Nanobody designs against a RelE/ParE family toxin

The surface this nanobody covers is a helical face bearing both charged and hydrophobic side chains, together with a neighbouring loop and strand. It belongs to a RelE/ParE family toxin from a type II toxin-antitoxin system of Bacteroidales.

Target sequence: MINIVWTQSALQTLELVYLQTLRYTKNERIAANLHNKLIKEAEILSTFPNAGSILSTSDKVTLCYRALVVDANYKLIYYIDINEDVIIVAIWDVRQNPDKLIKTIE

Starting nanobody: DVQLVESGGGLVQAGGSLRLSCAASGFTFDYYHMYWGRQAPGKGREWVSGISWSGTVRAYASSVKGRFTISRDNAKNTLYLQMNNLKPEDTALYYCAKNKYPYKTKLAYWGQGTQVTVSS

The two are predicted to dock like this:
């Protein structure tokens, strides 16, 4: 039985996606729909936990992080823990500098 | 009444291609993640590929990644599996499946399957 766990950090990044989308579009429905879409797309990981691509990281990072495309602009960043549960640590905007992503998960 | 009807199987030479279809009825198709599984003779069932309700997330078992492509047409209530560069180890009964509940991963319904046989 594979559980999908959203860390507090992941929930914060999800909230940032909502707020940024609301600020850009001025439309609460668009922001809420995107927020809900990202949560719903993640549910496939309970059947295919290895669906995300393995991220290359520095030697300082001991966890094997994966990235899953869940929207044209966003990836889920997660790892699989010792209990084989999926631990989502961030929603990442693919338009940002990838070096910033590496610093975020360290 | 939920129905999932697979088609498109057959006998094909190694290196060949097949396209499987799964016609769905009796439920609101685009509320559900959809999956392909297979069972080879003398082996357990394994998941092959999955696709999210919207079609945005597509997942593959490592043994088929790069060779198989899952897709869906929500207007036609149809799930597809394009299988390229087929190998004898791909020989199996292929079946489609859906979640029991919208957007949830618990599986409850699957079709009768379509046989794929890959000869060397």
């Amino acid at each position: 039985m594979i559980n999908i766990v959203w860390t507090q950090s992941a929930l914060q990044t999800l909230e940032l996606v909502y707020l940024q989308t609301l600020r850009y579009t001025k439309n609460e429905r668009i922001a809420a729909n995107l927020h809900n879409k990202l949560i719903k797309e993640a549910e496939i990981l309970s059947t295919f936990p290895n669906a995300g691509s393995i991220l290359s990281t520095s030697d300082k990072v001991t966890l094997c992080y994966r990235a899953l495309v869940v929207d044209a602009n966003y990836k889920l960043i997660y790892y699989i823990d010792i209990n084989e549960d999926v631990i989502i640590v961030a929603i990442w905007d693919v338009r940002q500098n990838p070096d910033k992503l590496i610093k975020t998960i360290e | 009444d939920v129905q999932l009807v697979e088609s498109g199987g057959g006998l094909v030479q190694a290196g060949g291609s097949l396209r499987l279809s799964c016609a769905a009825s009796g439920f609101t198709f685009d509320y559900y993640h959809m999956y392909w599984g297979r069972q080879a003779p003398g082996k357990g069932r394994e998941w092959v590929s999955g696709i999210s309700w919207s079609g945005t997330v597509r997942a593959y078992a490592s043994s088929v990644k790069g060779r198989f492509t899952i897709s869906r047409d929500n207007a036609k209530n149809t799930l597809y599996l394009q299988m390229n560069n087929l190998k004898p180890e791909d020989t199996a009964l292929y079946y489609c499946a859906k979640n029991k509940y919208p957007y949830k991963t618990k599986l409850a319904y699957w079709g009768q399957g379509t046989q794929v046989t890959v000869s060397s």

All structures and outcomes here come from computation, and no affinity is measured. Each design makes one or two swaps in the reference, meaning the best binder so far, and is compared with it.

Design 1. What does H33T do in CDR1? The starting nanobody cannot be placed reliably on the target, so the contacts of its His33 are unknown. Result: The swap is predicted to be advantageous, and this design becomes the reference. Binder Thr33 hydrogen-bonds to target Glu43 and rests against Glu43 and Ile44. With a hydroxyl and a methyl group, threonine plausibly suits this boundary between polar and hydrophobic surface.

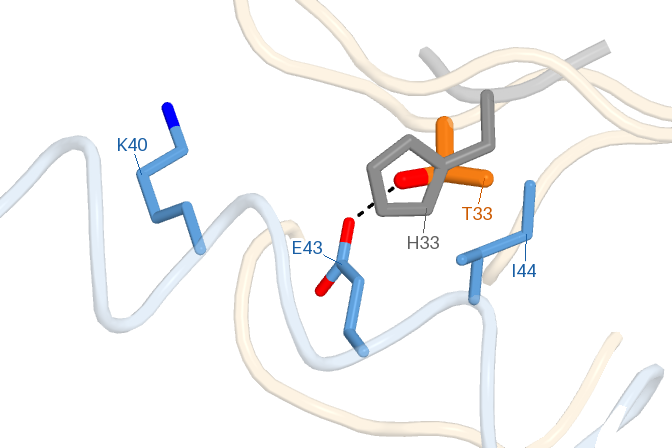
H33T beside target Lys40, Glu43 and Ile44, with the old side chain gray, the new one orange and target residues blue. Here and below, any dashes link polar atoms that lie close in one sampled model; the text follows the consensus of the predictions, so the two can differ.

Design 2. How does S52N+N99K fare? Binder Ser52 in CDR2 hydrogen-bonds to target Glu41, while Asn99 in CDR3 only grazes target Glu43. Result: The pair is predicted to be severely damaging and is dropped. No dependable pose emerges, so contacts cannot show which swap is responsible.

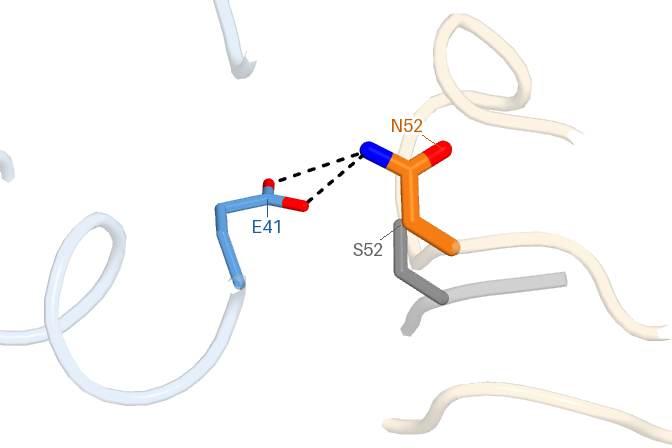
S52N beside target Glu41.

Design 3. What about S52N+V57M? Binder Ser52 bonds to target Glu41, and Val57, also in CDR2, nestles among target Glu41, Ile44, Leu68 and Val70. Result: These swaps are predicted to destabilize the complex greatly, and the reference stands. The binder's placement becomes uncertain. Two larger side chains may crowd a close-fitting loop, though their effects cannot be separated.

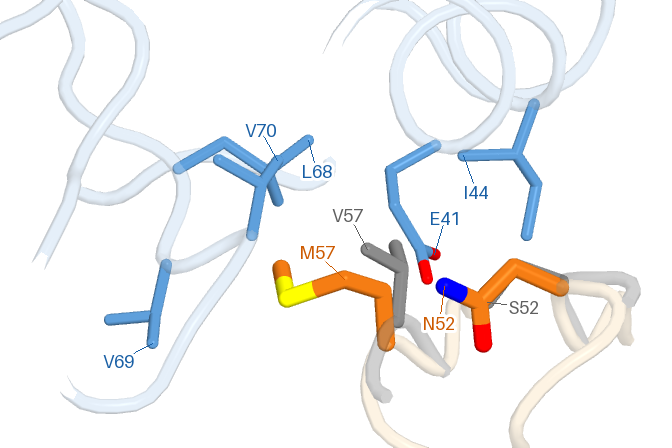
S52N+V57M laid onto the reference pose, with target Glu41, Ile44, Leu68, Val69 and Val70.

Design 4. What follows from I51T+P102I? Binder Ile51 in CDR2 brushes target Ile44, and Pro102 in CDR3 has only marginal contact with target Glu43. Result: The combination is predicted to be very damaging and is discarded. It has no reliable pose, and such light contacts do not explain the loss. The original residues may instead help the loops hold their shape.

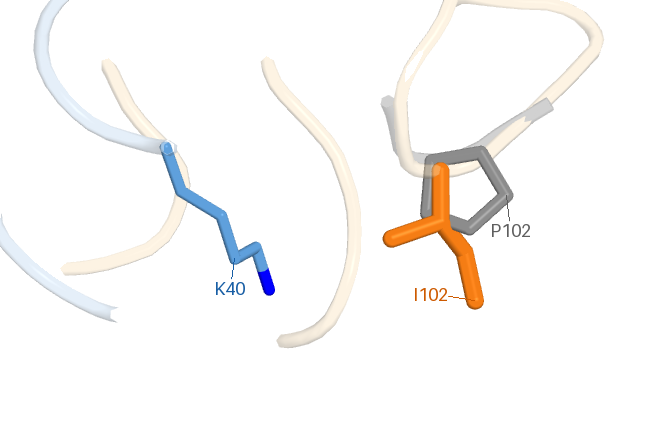
P102I near target Lys40.

Design 5. What happens with Y31D+W53F? Binder Tyr31 in CDR1 makes a backbone hydrogen bond to target Lys40. Trp53 in CDR2 lies against target Lys37, Lys40 and Glu41 and hydrogen-bonds to Glu41. Result: The pair is predicted to stabilize the complex greatly, and both swaps enter the reference. Asp31 keeps the backbone bond and adds a salt bridge to target Lys40. Phe53 covers the same three residues without the hydrogen bond, and binder Asn99 gains a bond to target Glu43. An acid beside the lysine and a more compact ring could each help, but neither is tested alone.

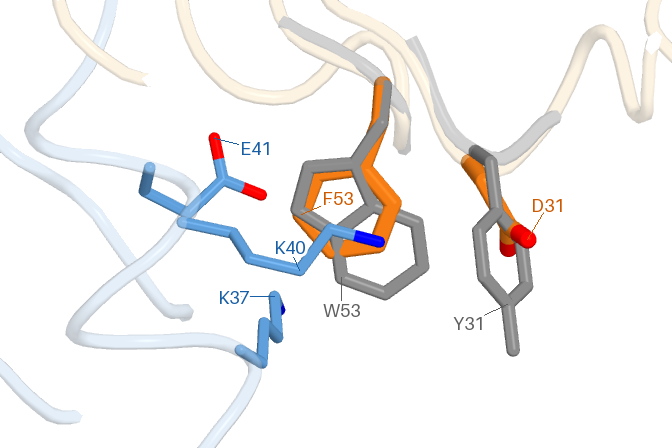
Y31D+W53F with target Lys37, Lys40 and Glu41.

Design 6. What is the effect of S52K? The binder serine it replaces hydrogen-bonds to target Glu41. Result: This single swap is predicted to be severely damaging, so Ser52 stays. The variant finds no convincing position on the target. Lysine could in principle pair with glutamate, but it is probably too long for the space serine occupies.

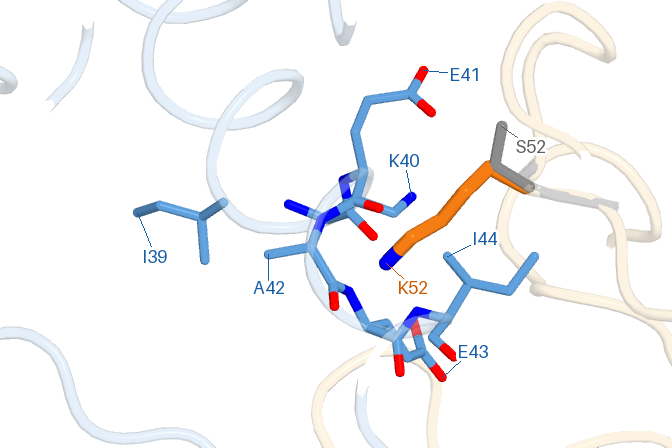
S52K laid onto the reference pose, alongside target Ile39 through Ile44.

Design 7. How does Y103D compare? Binder Tyr103 in CDR3 leans on target Ile4 and Glu43. Result: The swap is predicted to be tolerated, with essentially no change, and is not adopted. Asp103 makes no lasting target contact, and binder Asn99 loses its bond to target Glu43. Neither that bond nor the tyrosine's packing appears essential.

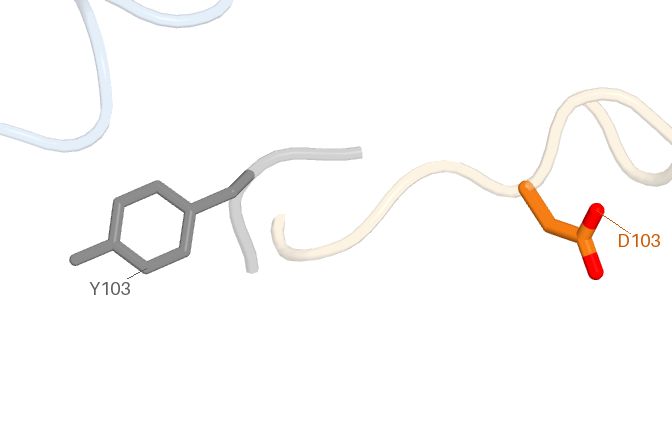
Y103D with the old binder laid onto the new pose and no target residue near enough to draw.

Design 8. What comes of T33H+Y103G? Binder Thr33 bonds to target Glu43 and touches Glu43 and Ile44, while Tyr103 contacts target Ile4 and Glu43. Result: Together the swaps are predicted to be advantageous, and both are carried forward. His33 bonds to target Glu43 too, but also lies against target Lys40 and hydrogen-bonds to its backbone. Gly103 scarcely reaches Glu43. Binder Tyr35 gains packing against target Ile44, while binder Asn99 loses its bond to Glu43. Histidine may help by bridging two points on the helix, and glycine may let CDR3 relax, but this design cannot divide the credit.

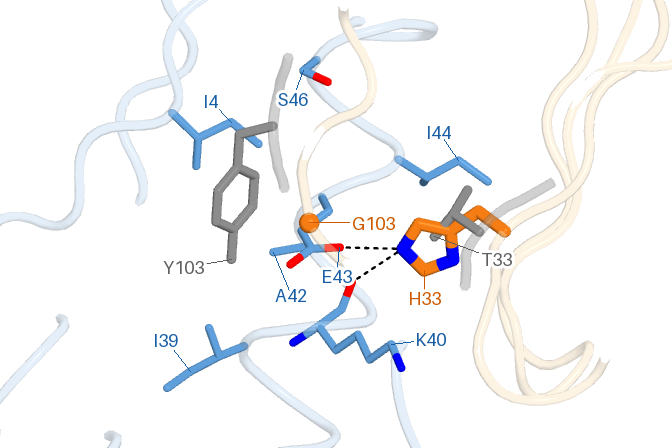
T33H+Y103G with target residues including Ile4, Lys40, Glu43 and Ile44.

Design 9. Does F53Y make a difference? Binder Phe53 lies across target Lys37, Lys40 and Glu41. Result: Tyrosine is predicted to be tolerated, with no clear gain, so the reference keeps Phe53. Tyr53 touches target Lys40 and Glu41 but no longer Lys37, suggesting that ring contact with the first two is enough.

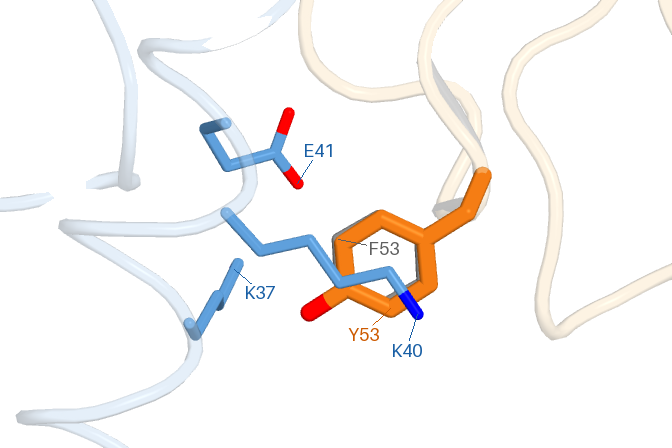
F53Y beside target Lys37, Lys40 and Glu41.

Design 10. Where does T105S lead? Binder Thr105 in CDR3 skims target Glu43 and Ser46. Result: The swap is predicted to be neutral and is not retained. Ser105 hydrogen-bonds to target Ser46 and Thr47. These bonds may merely replace ones to water, bringing little net benefit.

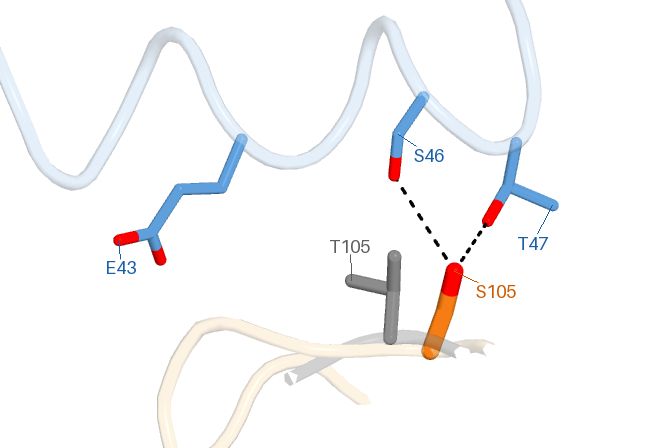
T105S with target Glu43, Ser46 and Thr47.

Design 11. What does V57I bring? Binder Val57 contacts target Glu41, Ile44, Leu68 and Val70. Result: Isoleucine is predicted to destabilize the complex, and valine remains. Ile57 keeps three of those partners but loses Val70, while binder His33 trades its hydrogen bond to target Glu43 for simple packing. The extra carbon seems to shift the binder on this largely hydrophobic patch.

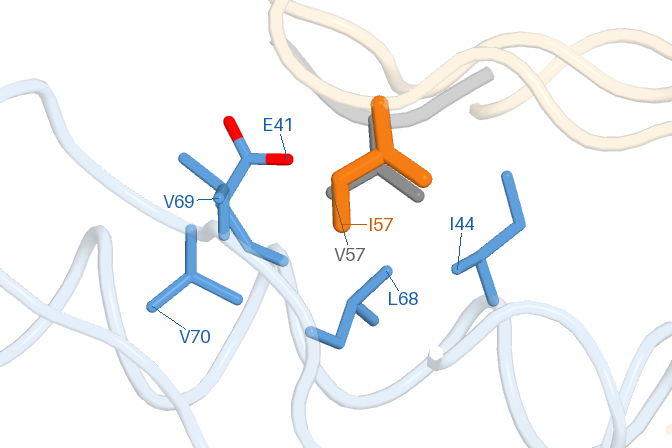
V57I among target Glu41, Ile44, Leu68, Val69 and Val70.

Design 12. How does H33T+K106R turn out? Binder His33 touches target Lys40 and bonds to its backbone and to Glu43, whereas Lys106 in CDR3 has no persistent target contact. Result: The pair is predicted to be damaging and is set aside. Thr33 rests on target Glu43 and Ile44 without either hydrogen bond, and Arg106 finds no steady partner. Binder Tyr35 loses target Ile44, although binder Thr56 now meets target Glu41. Loss of the histidine's bonds is the likelier cause, but this pair alone cannot establish it.

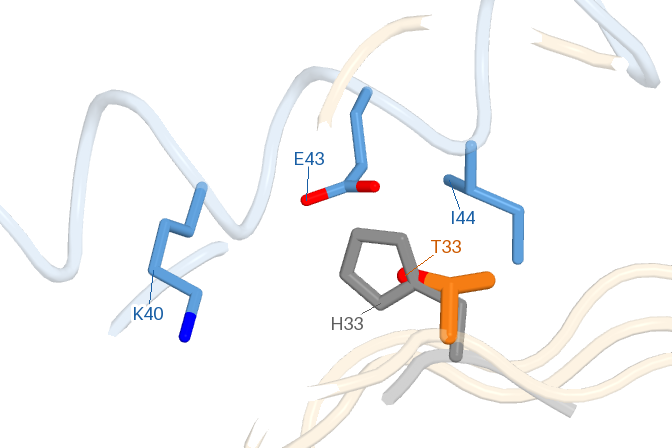
H33T with target Lys40, Glu43 and Ile44.

Design 13. What happens with F53Y+K104S? Binder Phe53 covers target Lys37, Lys40 and Glu41, and Lys104 in CDR3 has no regular partner on the target. Result: This design is predicted to be tolerated, about level with the reference, which stays. Tyr53 again touches only target Lys40 and Glu41, Ser104 makes no stable contact, and binder Thr56 picks up target Glu41. Position 104 appears to contribute little.

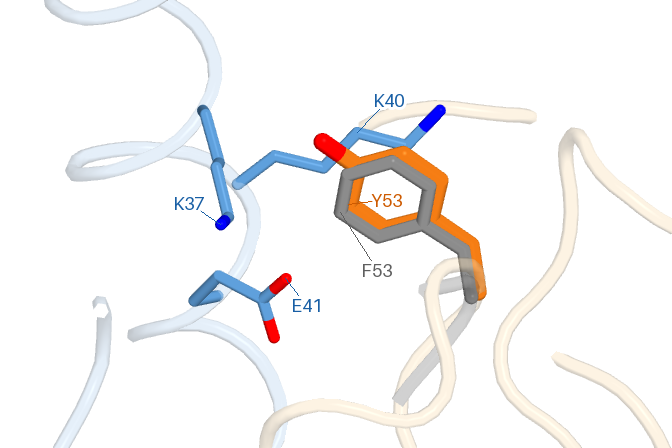
F53Y near target Lys37, Lys40 and Glu41.

Design 14. What about G50A+S52E in CDR2? Binder Gly50 lightly contacts target Ile44 and Phe48, and Ser52 bonds to target Glu41. Result: The swaps are predicted to destabilize the complex severely, and neither is kept. No trustworthy pose remains. Glu52 could repel target Glu41, and the methyl of Ala50 could add crowding, but their shares are unknown.

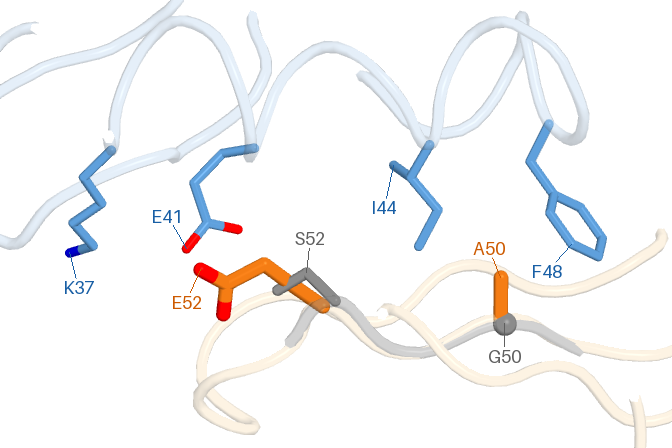
G50A+S52E laid onto the reference pose, with target Lys37, Glu41, Ile44 and Phe48.

Design 15. What does K106R do alone? Binder Lys106 has no consistent contact with the target. Result: Arginine is predicted to be tolerated, leaving the outcome much the same, and is not adopted. Arg106 just reaches target Met1, and binder His33 adds packing against target Glu43. This points to H33T as the source of the loss in design 12. Since H33T is favored in design 1, the preference at position 33 apparently depends on the rest of the binder.

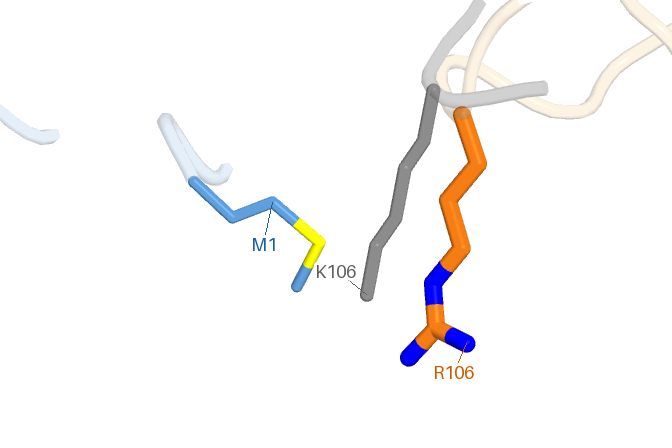
K106R with target Met1.

Design 16. How does Y35F+S52A fare? Binder Tyr35 in CDR1 sits against target Ile44, Thr47 and Phe48, and Ser52 bonds to target Glu41. Result: Removing both hydroxyls is predicted to be highly damaging, and the reference holds. Phe35 keeps all three partners, whereas Ala52 loses the hydrogen bond and only brushes target Glu41 and Ile44. That missing bond is the likelier explanation, although a role for the tyrosine hydroxyl cannot be excluded.

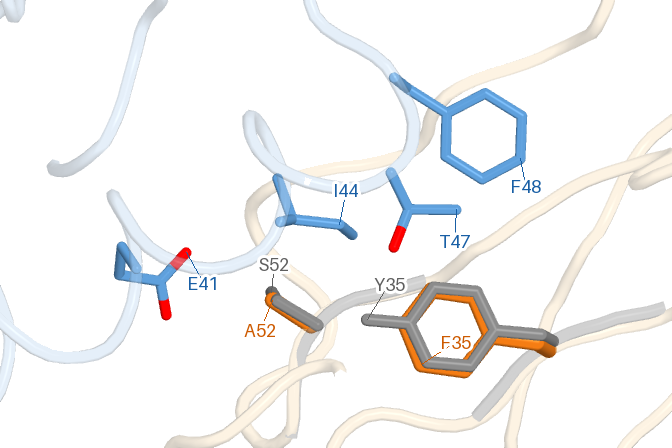
Y35F+S52A with target Glu41, Ile44, Thr47 and Phe48.

The best design overall is design 8, which is predicted to stabilize the complex greatly relative to the start. It differs from the start by Y31D+W53F+Y103G, with position 33 back at histidine, and its interface is modelled with confidence.

Final nanobody: DVQLVESGGGLVQAGGSLRLSCAASGFTFDDYHMYWGRQAPGKGREWVSGISFSGTVRAYASSVKGRFTISRDNAKNTLYLQMNNLKPEDTALYYCAKNKYPGKTKLAYWGQGTQVTVSS

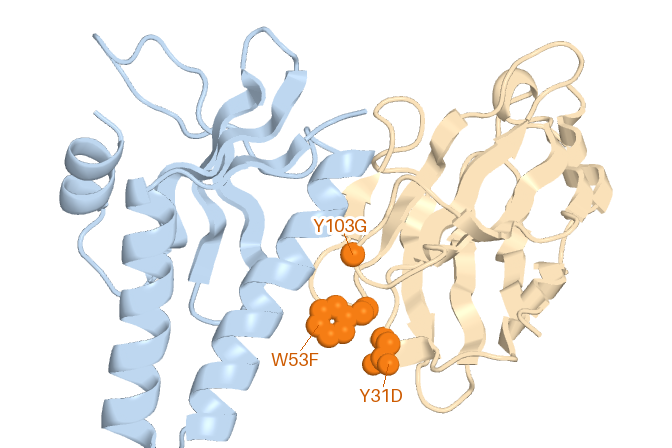
The whole final complex, with the target pale blue, the binder pale orange and side chains that differ from the start as orange spheres.

What does this target want from a binder? The predictions favor an interface carried mainly by CDR1 and CDR2. Along the helix, binder Ser52 and Ser54 hydrogen-bond to target Glu41, and His33, preferred to threonine in the final setting, links the backbone of target Lys40 with Glu43. Binder Asp31 and Phe53 are favored as a pair around target Lys40, although the final model shows only the backbone bond of Asp31, without the salt bridge. Tyrosine serves about as well as phenylalanine at position 53.

On the more hydrophobic side, the predictions favor compact Val57 against target Ile44, Leu68 and Val70. Binder Tyr35 covers target Ile44, Thr47 and Phe48, joined by framework Trp47 on the last two, while binder Ala59 meets target Phe48 and Thr56 meets target Val70.

The predictions argue most strongly against replacing the small, hydrogen-bonding Ser52: every design that does so fares far worse, though only lysine is tested alone. They also disfavor extra bulk at binder position 57 and the combination I51T+P102I. Binder positions 103 to 106 look more forgiving, and added contacts there bring no clear predicted gain.